Scientist: The target is a type II toxin-antitoxin system RelE/ParE family toxin from an unclassified Rhizobium.

Target sequence: MKVVLTLKAASDLRAINDYISLTDPNAALSIVRRLRASMRALGDMPERFSVLPGYEETGLRRRVEGNHLIIYEISLGRVYIVHVVHGASDLEALLRGRGREQPSDGG

Starting minibinder: MSELDKIFEKESKKLAKEFREEGYSDKIINEGLEILKEAKEQGGSPYNAATFALIKFPDTDPKEQ

Folding the sequences together gives this model.
């Protein structure tokens, strides 16, 4: 199955690289390579990883790679990488526009 | 040749090999290598340039345009 990196996920990878590169540019590149390999491997049996809790209606799934989460969905016969985030990230804040519509706007 | 130039050469070869193994066309491989070449000319980091090249070509199926 084709794996597509969205613009937002590409931005996430760049942010990860920029942060780690402040101390170790070679380590940053190694992490990016590992994340990219994990993403591309989702082309094989992409349904084997869990649906993201609280976002079941969206079809969003997650794969753990080291200290990061690869957030993805399967749509139209393709795997779309939606976000790459640190495992402690506030997913509710990051995904507000995708799986939680405007009823949360306080009113 | 500087140590930084050696690292640029090593990362360029690695990028080309990775993209070729992933099935990318020579056109896409050369676009990725151009990112490294431009970074080298501007005194940039070979590691950041390689990262940007890896991120710029996101699809796993190079048969698509």

Every structure and effect described here rests on a computed assessment of the interface, not on measurement.

The first round makes L15K and Y47A in the binder. L15 grazes the target's R33, while Y47, on helix 3, rests on its P25, N26 and L29. What happens?

Colleague: Predicted affinity falls sharply, and the binder can no longer be placed reliably. Losing the ring's packing may be responsible, though the new lysine could contribute. The starting design remains the template, the best so far, on which each round builds.

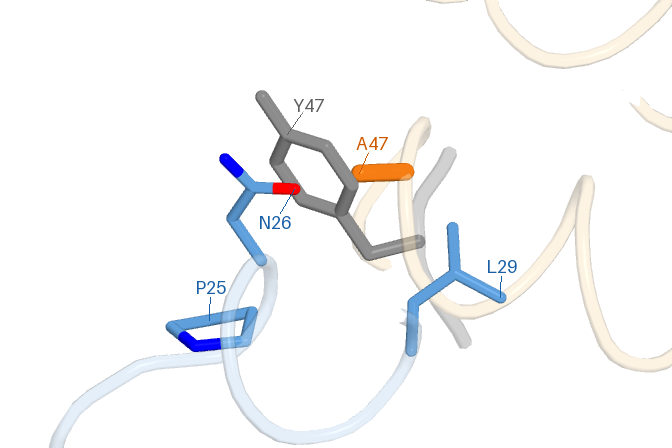
Y47A laid onto the template's pose, with the old side chain gray, the new one orange, and target P25, N26 and L29 blue. Dashes in these pictures mark polar contacts in a single prediction; the text follows the consensus of the predictions, so the two can differ.

Scientist: What about E22N, F57L and P58T? Binder E22, on helix 1, forms salt bridges with target R36 and R40. On helix 3, F57 brushes target R36 and P58 lies against target L5.

Colleague: This is a poorer predicted binder. N22 touches R40 without a salt bridge, and L57 has no lasting contact. T58 hydrogen-bonds to R36, but binder L54 loses its backbone bond there. The new bonds probably don't repay those losses.

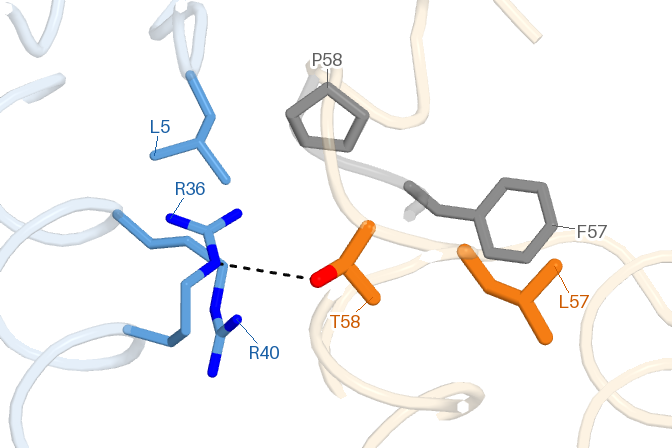
P58T and F57L beside target L5, R36 and R40.

Scientist: And E22H with P58E, replacing the same salt-bridging glutamate and the proline on target L5?

Colleague: Predicted affinity falls. H22 only leans on target R40, and E58 hardly reaches target L5 and R36. Both positions seem to give up contacts for little return.

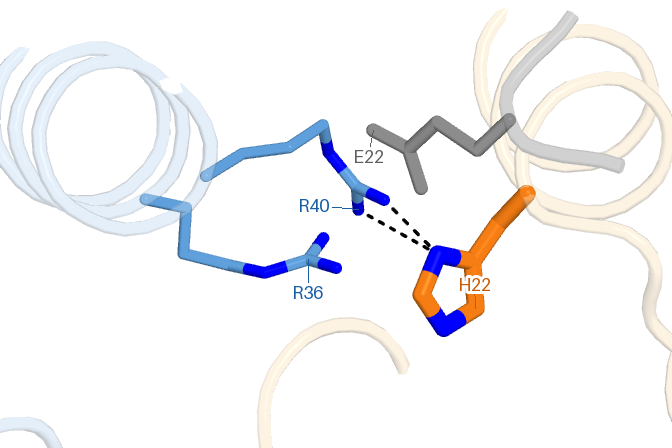
E22H with target R36 and R40.

Scientist: Next come P58W and D59N. The proline sits on target L5, and the loop residue D59 skims the target from K2 to L5.

Colleague: Predicted affinity is essentially unchanged, so the template stays. W58 spreads over target V3, L5, R36, M39 and R40, with hydrogen bonds to R40 and the V3 backbone, while N59 bonds to the L5 backbone. The contacts don't explain why nothing is gained.

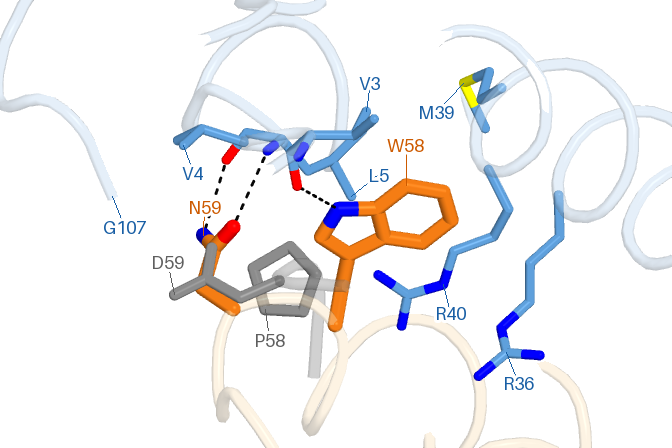
P58W and D59N among target V3, V4, L5, R36, M39 and R40.

Scientist: What does E22K do alone, where the glutamate pairs with target R36 and R40?

Colleague: It is predicted to weaken binding greatly, and no dependable bound arrangement emerges. The likely cause is a positive charge facing two arginines, turning attraction into repulsion.

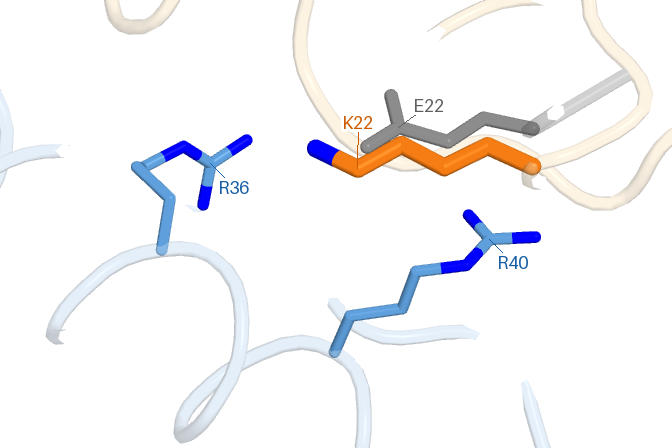
E22K near target R36 and R40.

Scientist: And P58F alone, at the proline touching target L5?

Colleague: Predicted affinity rises, and this becomes the template. F58 reaches V3 and L5 on the target's strand and R36, M39 and R40 on its helix, and its backbone hydrogen-bonds to R40. The ring appears to fill a greasy patch between strand and helix. Tryptophan reaches the same residues, so exact fit may matter more than size.

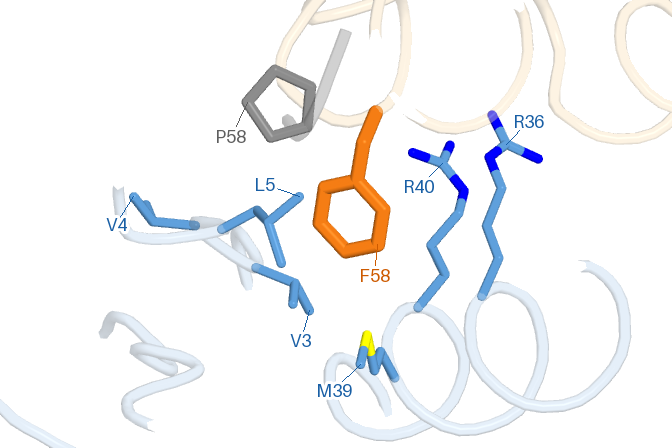
P58F with target V3, V4, L5, R36, M39 and R40.

Scientist: This round swaps in E18S and L54F. Binder E18 makes a salt bridge with target R33, and L54 lies along target R33 and R36.

Colleague: The result is a much poorer predicted binder. S18 loses hold of the target, while F54 keeps the leucine's contacts and adds target L29. I suspect the missing salt bridge, though the bulkier ring could also fit badly.

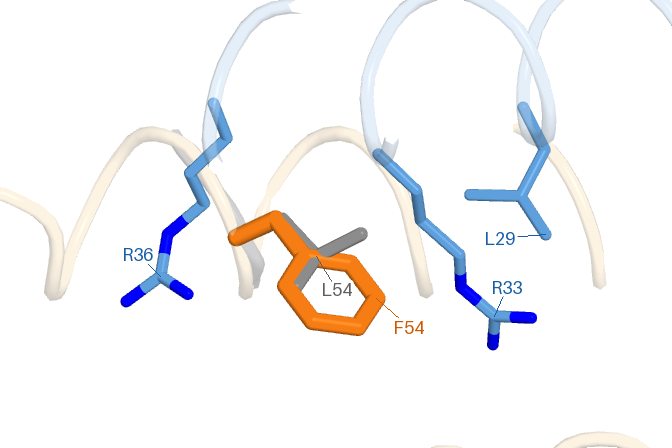
L54F next to target L29, R33 and R36.

Scientist: How about T51V with D59N? T51, on helix 3, hydrogen-bonds to target N17 and touches target V32. D59 now sits against target L5 and bonds to its backbone.

Colleague: The pair is predicted to strengthen binding, and both swaps carry forward. V51 gives up the hydrogen bond but contacts target N17, L29 and V32. N59 keeps the aspartate's contacts, and binder L54 leaves target R33. Valine plausibly suits its hydrophobic neighbours, although removing the loop's charge may help too.

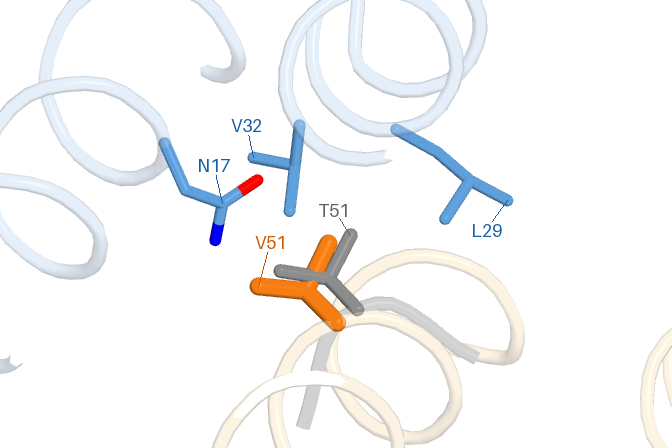
T51V among target N17, L29 and V32.

Scientist: Now F19I and Y47V. Binder F19 just reaches target R36, and Y47 covers target P25, N26 and L29.

Colleague: Predicted affinity falls steeply. I19 makes no persistent contact, and V47 retains P25 and L29 but misses N26. A short, branched side chain may suit this partly polar spot poorly, or losing F19 may disturb the binder's own packing.

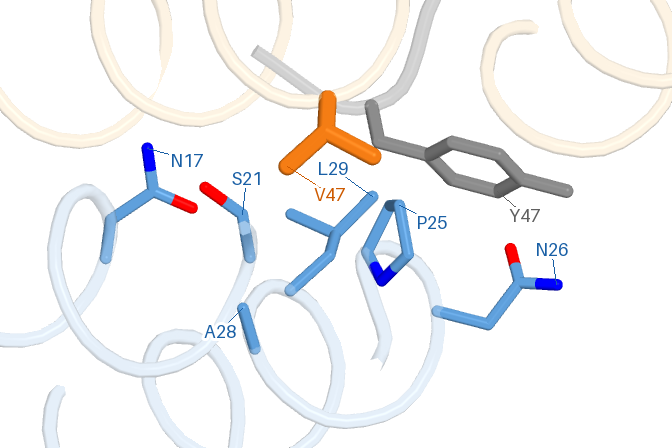
Y47V with target N17, S21, P25, N26, A28 and L29.

Scientist: What of Y24F, L54I and I55P? Y24 hydrogen-bonds to target R40, L54 contacts target R36, and I55 nestles against target A10, L13 and R14.

Colleague: Together they are predicted to weaken binding severely, leaving the binder's position uncertain. Proline lacks the backbone hydrogen a helix needs, so it may distort helix 3, but the other swaps can't be cleared.

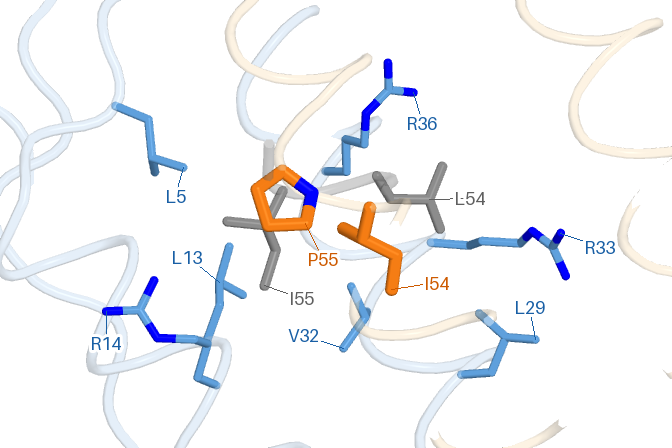
I55P and L54I laid onto the template's pose, near target L5, L13, R14, L29, V32, R33 and R36.

Scientist: Then Y47Q, A50V and F52E, all on helix 3. Y47 lies on target P25, N26 and L29, A50 also meets L29, and F52 has no stable partner in this template.

Colleague: That gives a better predicted binder and a new template. Q47 keeps P25 and L29 and hydrogen-bonds to N26, V50 stays on L29, and E52 forms a salt bridge with target R14. Binder E11 loses a contact with L29. The added polar pairings could explain the gain, though no swap is isolated.

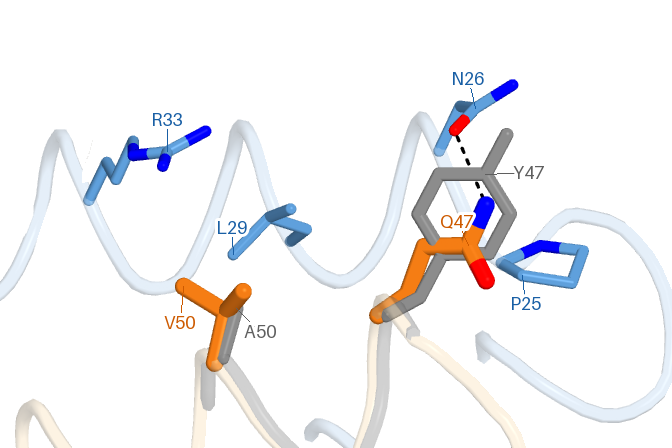
Y47Q and A50V beside target P25, N26, L29 and R33.

Scientist: What follows from E22W and Q47N? E22 now bridges only to target R36, and Q47 has those contacts with target P25, N26 and L29.

Colleague: Predicted affinity rises, and both enter the template. W22 lies against R36. N47 hydrogen-bonds to target N17 and the P25 backbone while still touching P25 and L29. Nearby contacts shift: binder V51 and E52 settle against target R14, and I55 reaches target L5, while Y24, V51 and L54 let go of target R40, L29 and R36, respectively. The shorter amide may seat helix 3 better, and a ring against arginine may stand in for the salt bridge.

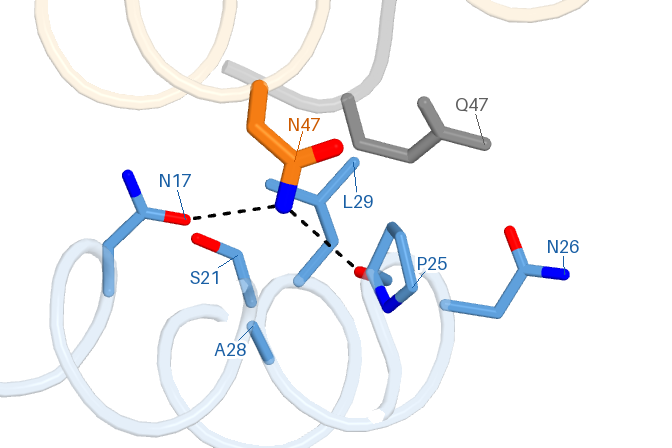
Q47N with target N17, S21, P25, N26, A28 and L29.

Scientist: Take F58Y with E64G. F58 occupies the patch of target V3, L5, R36, M39 and R40, while binder E64 has no regular contact.

Colleague: There is a large fall in predicted affinity. Y58 keeps the same partners and G64 has none, so their contacts don't account for it. Burying a hydroxyl could be costly, or glycine could loosen the binder's tail.

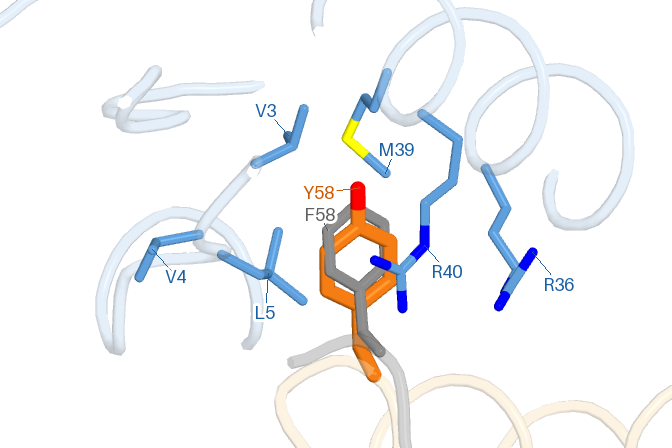
F58Y among target V3, V4, L5, R36, M39 and R40.

Scientist: And F58W with N59I? F58 fills that same patch, and N59 touches target V4 and bonds to the backbone of target L5.

Colleague: This is a far poorer predicted binder. W58 bonds to the backbone of target V3 but loses its packing there and the bond to target R40. I59 leaves the strand and only grazes R40. Since tryptophan alongside N59 is neutral against the starting design, it may simply forfeit phenylalanine's advantage, with the lost loop bond adding to the cost.

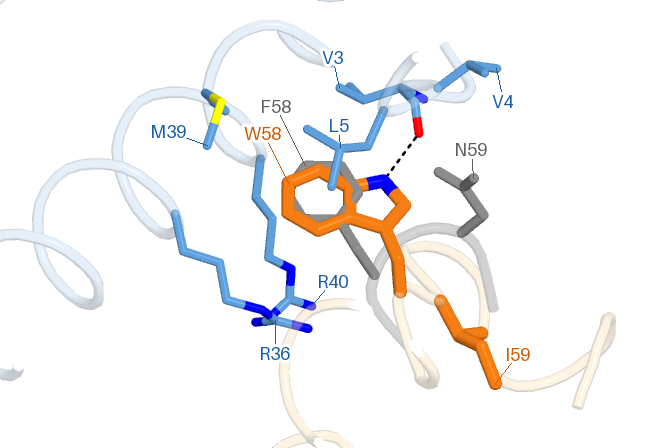
F58W and N59I near target V3, V4, L5, R36, M39 and R40.

Scientist: What about Y24R alone? This binder loop tyrosine currently hydrogen-bonds to target R36.

Colleague: The swap is predicted to weaken binding considerably. R24 puts its positive charge close to R36, and repulsion probably outweighs a new salt bridge between binder D61 and target K2.

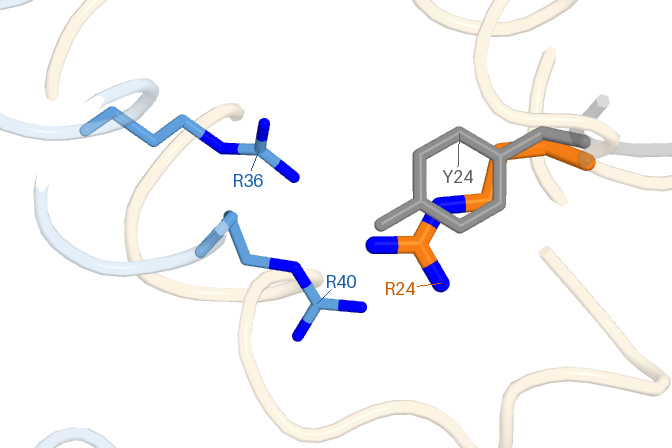
Y24R beside target R36 and R40.

Scientist: Next are W22A and N47R. W22 rests on target R36, and N47 bonds to target N17 and P25.

Colleague: Predicted affinity falls a long way. A22 no longer reaches the target. R47 still touches target P25 and L29 but trades the asparagine's hydrogen bonds for one to target N26. Binder V51 and I55 slip off target R14 and L5, suggesting that helix 3 sits less snugly.

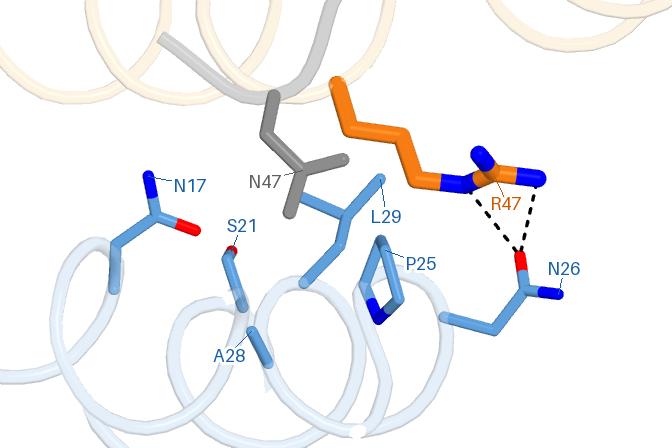
N47R with target N17, S21, P25, N26, A28 and L29.

Scientist: How do E11K, I55V and F58V fare? E11 pairs with target R33, I55 contacts target L5, A10, L13 and R14, and F58 spans the target's strand and helix.

Colleague: They make a much poorer predicted binder. K11 exchanges the salt bridge for a hydrogen bond to target N26. V55 keeps only A10 and L13, and V58 misses target V3 and M39. The valines probably underfill the hydrophobic surface, but their effect can't be separated from the charge reversal.

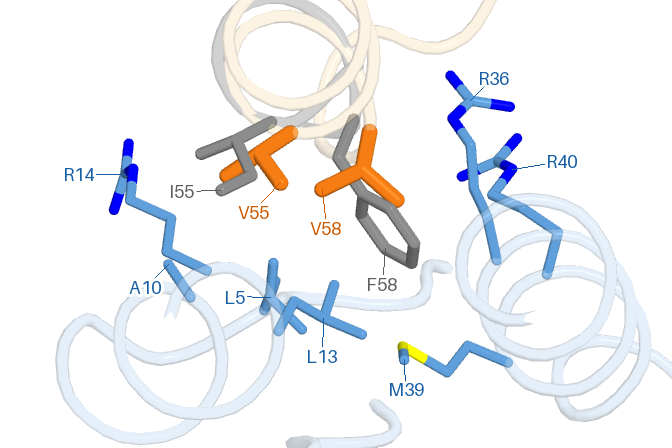
F58V and I55V among target L5, A10, L13, R14, R36, M39 and R40.

Scientist: And E18N with V50E? Binder E18 forms its salt bridge with target R33, and V50 sits on target L29.

Colleague: Predicted affinity falls heavily. N18 disengages, while E50 stays on L29 and makes its own bridge to R33. Apparently that doesn't replace the bridge from helix 1, or a charge beside leucine is unfavourable.

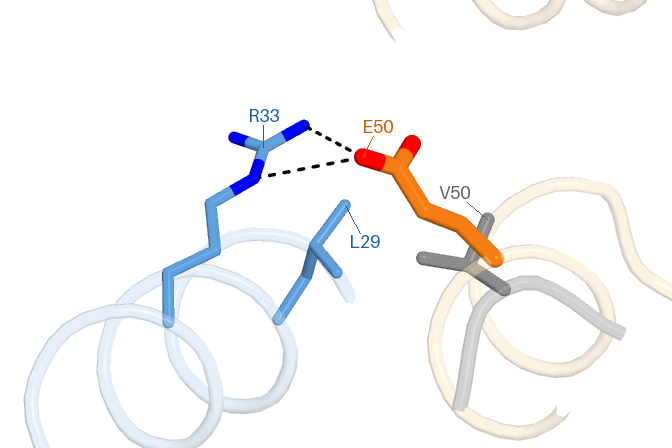
V50E next to target L29 and R33.

Scientist: What about N47T and V50W? N47 hydrogen-bonds to target N17 and P25, and both binder residues touch target L29.

Colleague: These are predicted to weaken binding substantially. T47 and W50 each contact only L29, and binder E11 loses its bridge to target R33. The missing hydrogen bonds are a likely cause, and tryptophan may also crowd the interface.

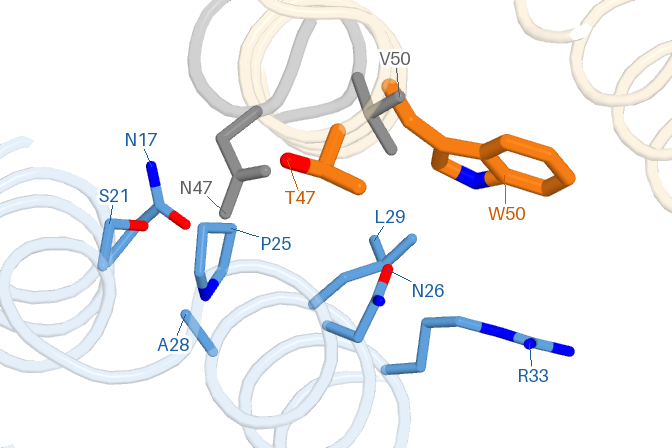
N47T and V50W with target N17, S21, P25, N26, A28, L29 and R33.

Scientist: Which design comes out best overall?

Colleague: The template carrying E22W, Y47N, A50V, T51V, F52E, P58F and D59N. It is a far better predicted binder than the start, with a confidently modelled interface.

Final sequence: MSELDKIFEKESKKLAKEFREWGYSDKIINEGLEILKEAKEQGGSPNNAVVEALIKFFNTDPKEQ

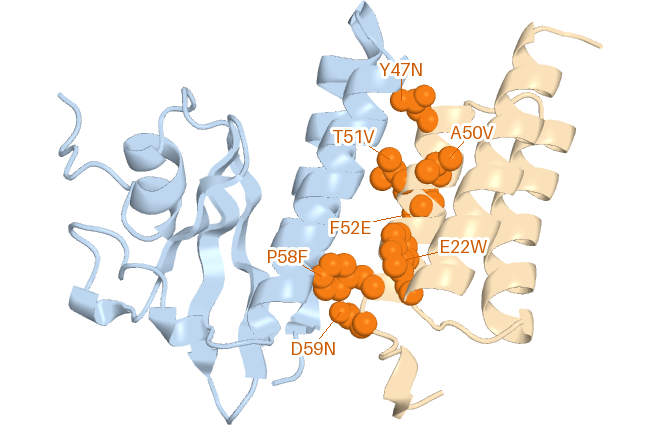
The whole final complex, with the target pale blue, the binder pale orange, and side chains that differ from the start as orange spheres.

Scientist: So what does this target want from a binder?

Colleague: The predictions favor a closely fitted hydrophobic face on helix 3. The clearest case is phenylalanine at binder position 58, between target V3, L5 and M39. Alongside it, I55 covers target L5, A10, L13 and R14, and valines at 50 and 51 meet target L29 and V32. Short amides flank that face: N47 and N48 bond to target N17, and N59 to the backbone of target L5.

For the target's arginines, the predictions favor acidic or aromatic partners: binder E11 and E18 for R33, E52 for R14, and W22 and Y24 for R36.

They argue most directly against positive charge at binder positions 22 and 24. Less certainly, because those swaps come in groups, they disfavor replacing E18, putting proline or valine at 55, a charged or very bulky residue at 50, or anything tried other than an amide in place of the tyrosine at 47. At 58, no smaller, larger or more polar replacement gives a design that matches phenylalanine's predicted binding.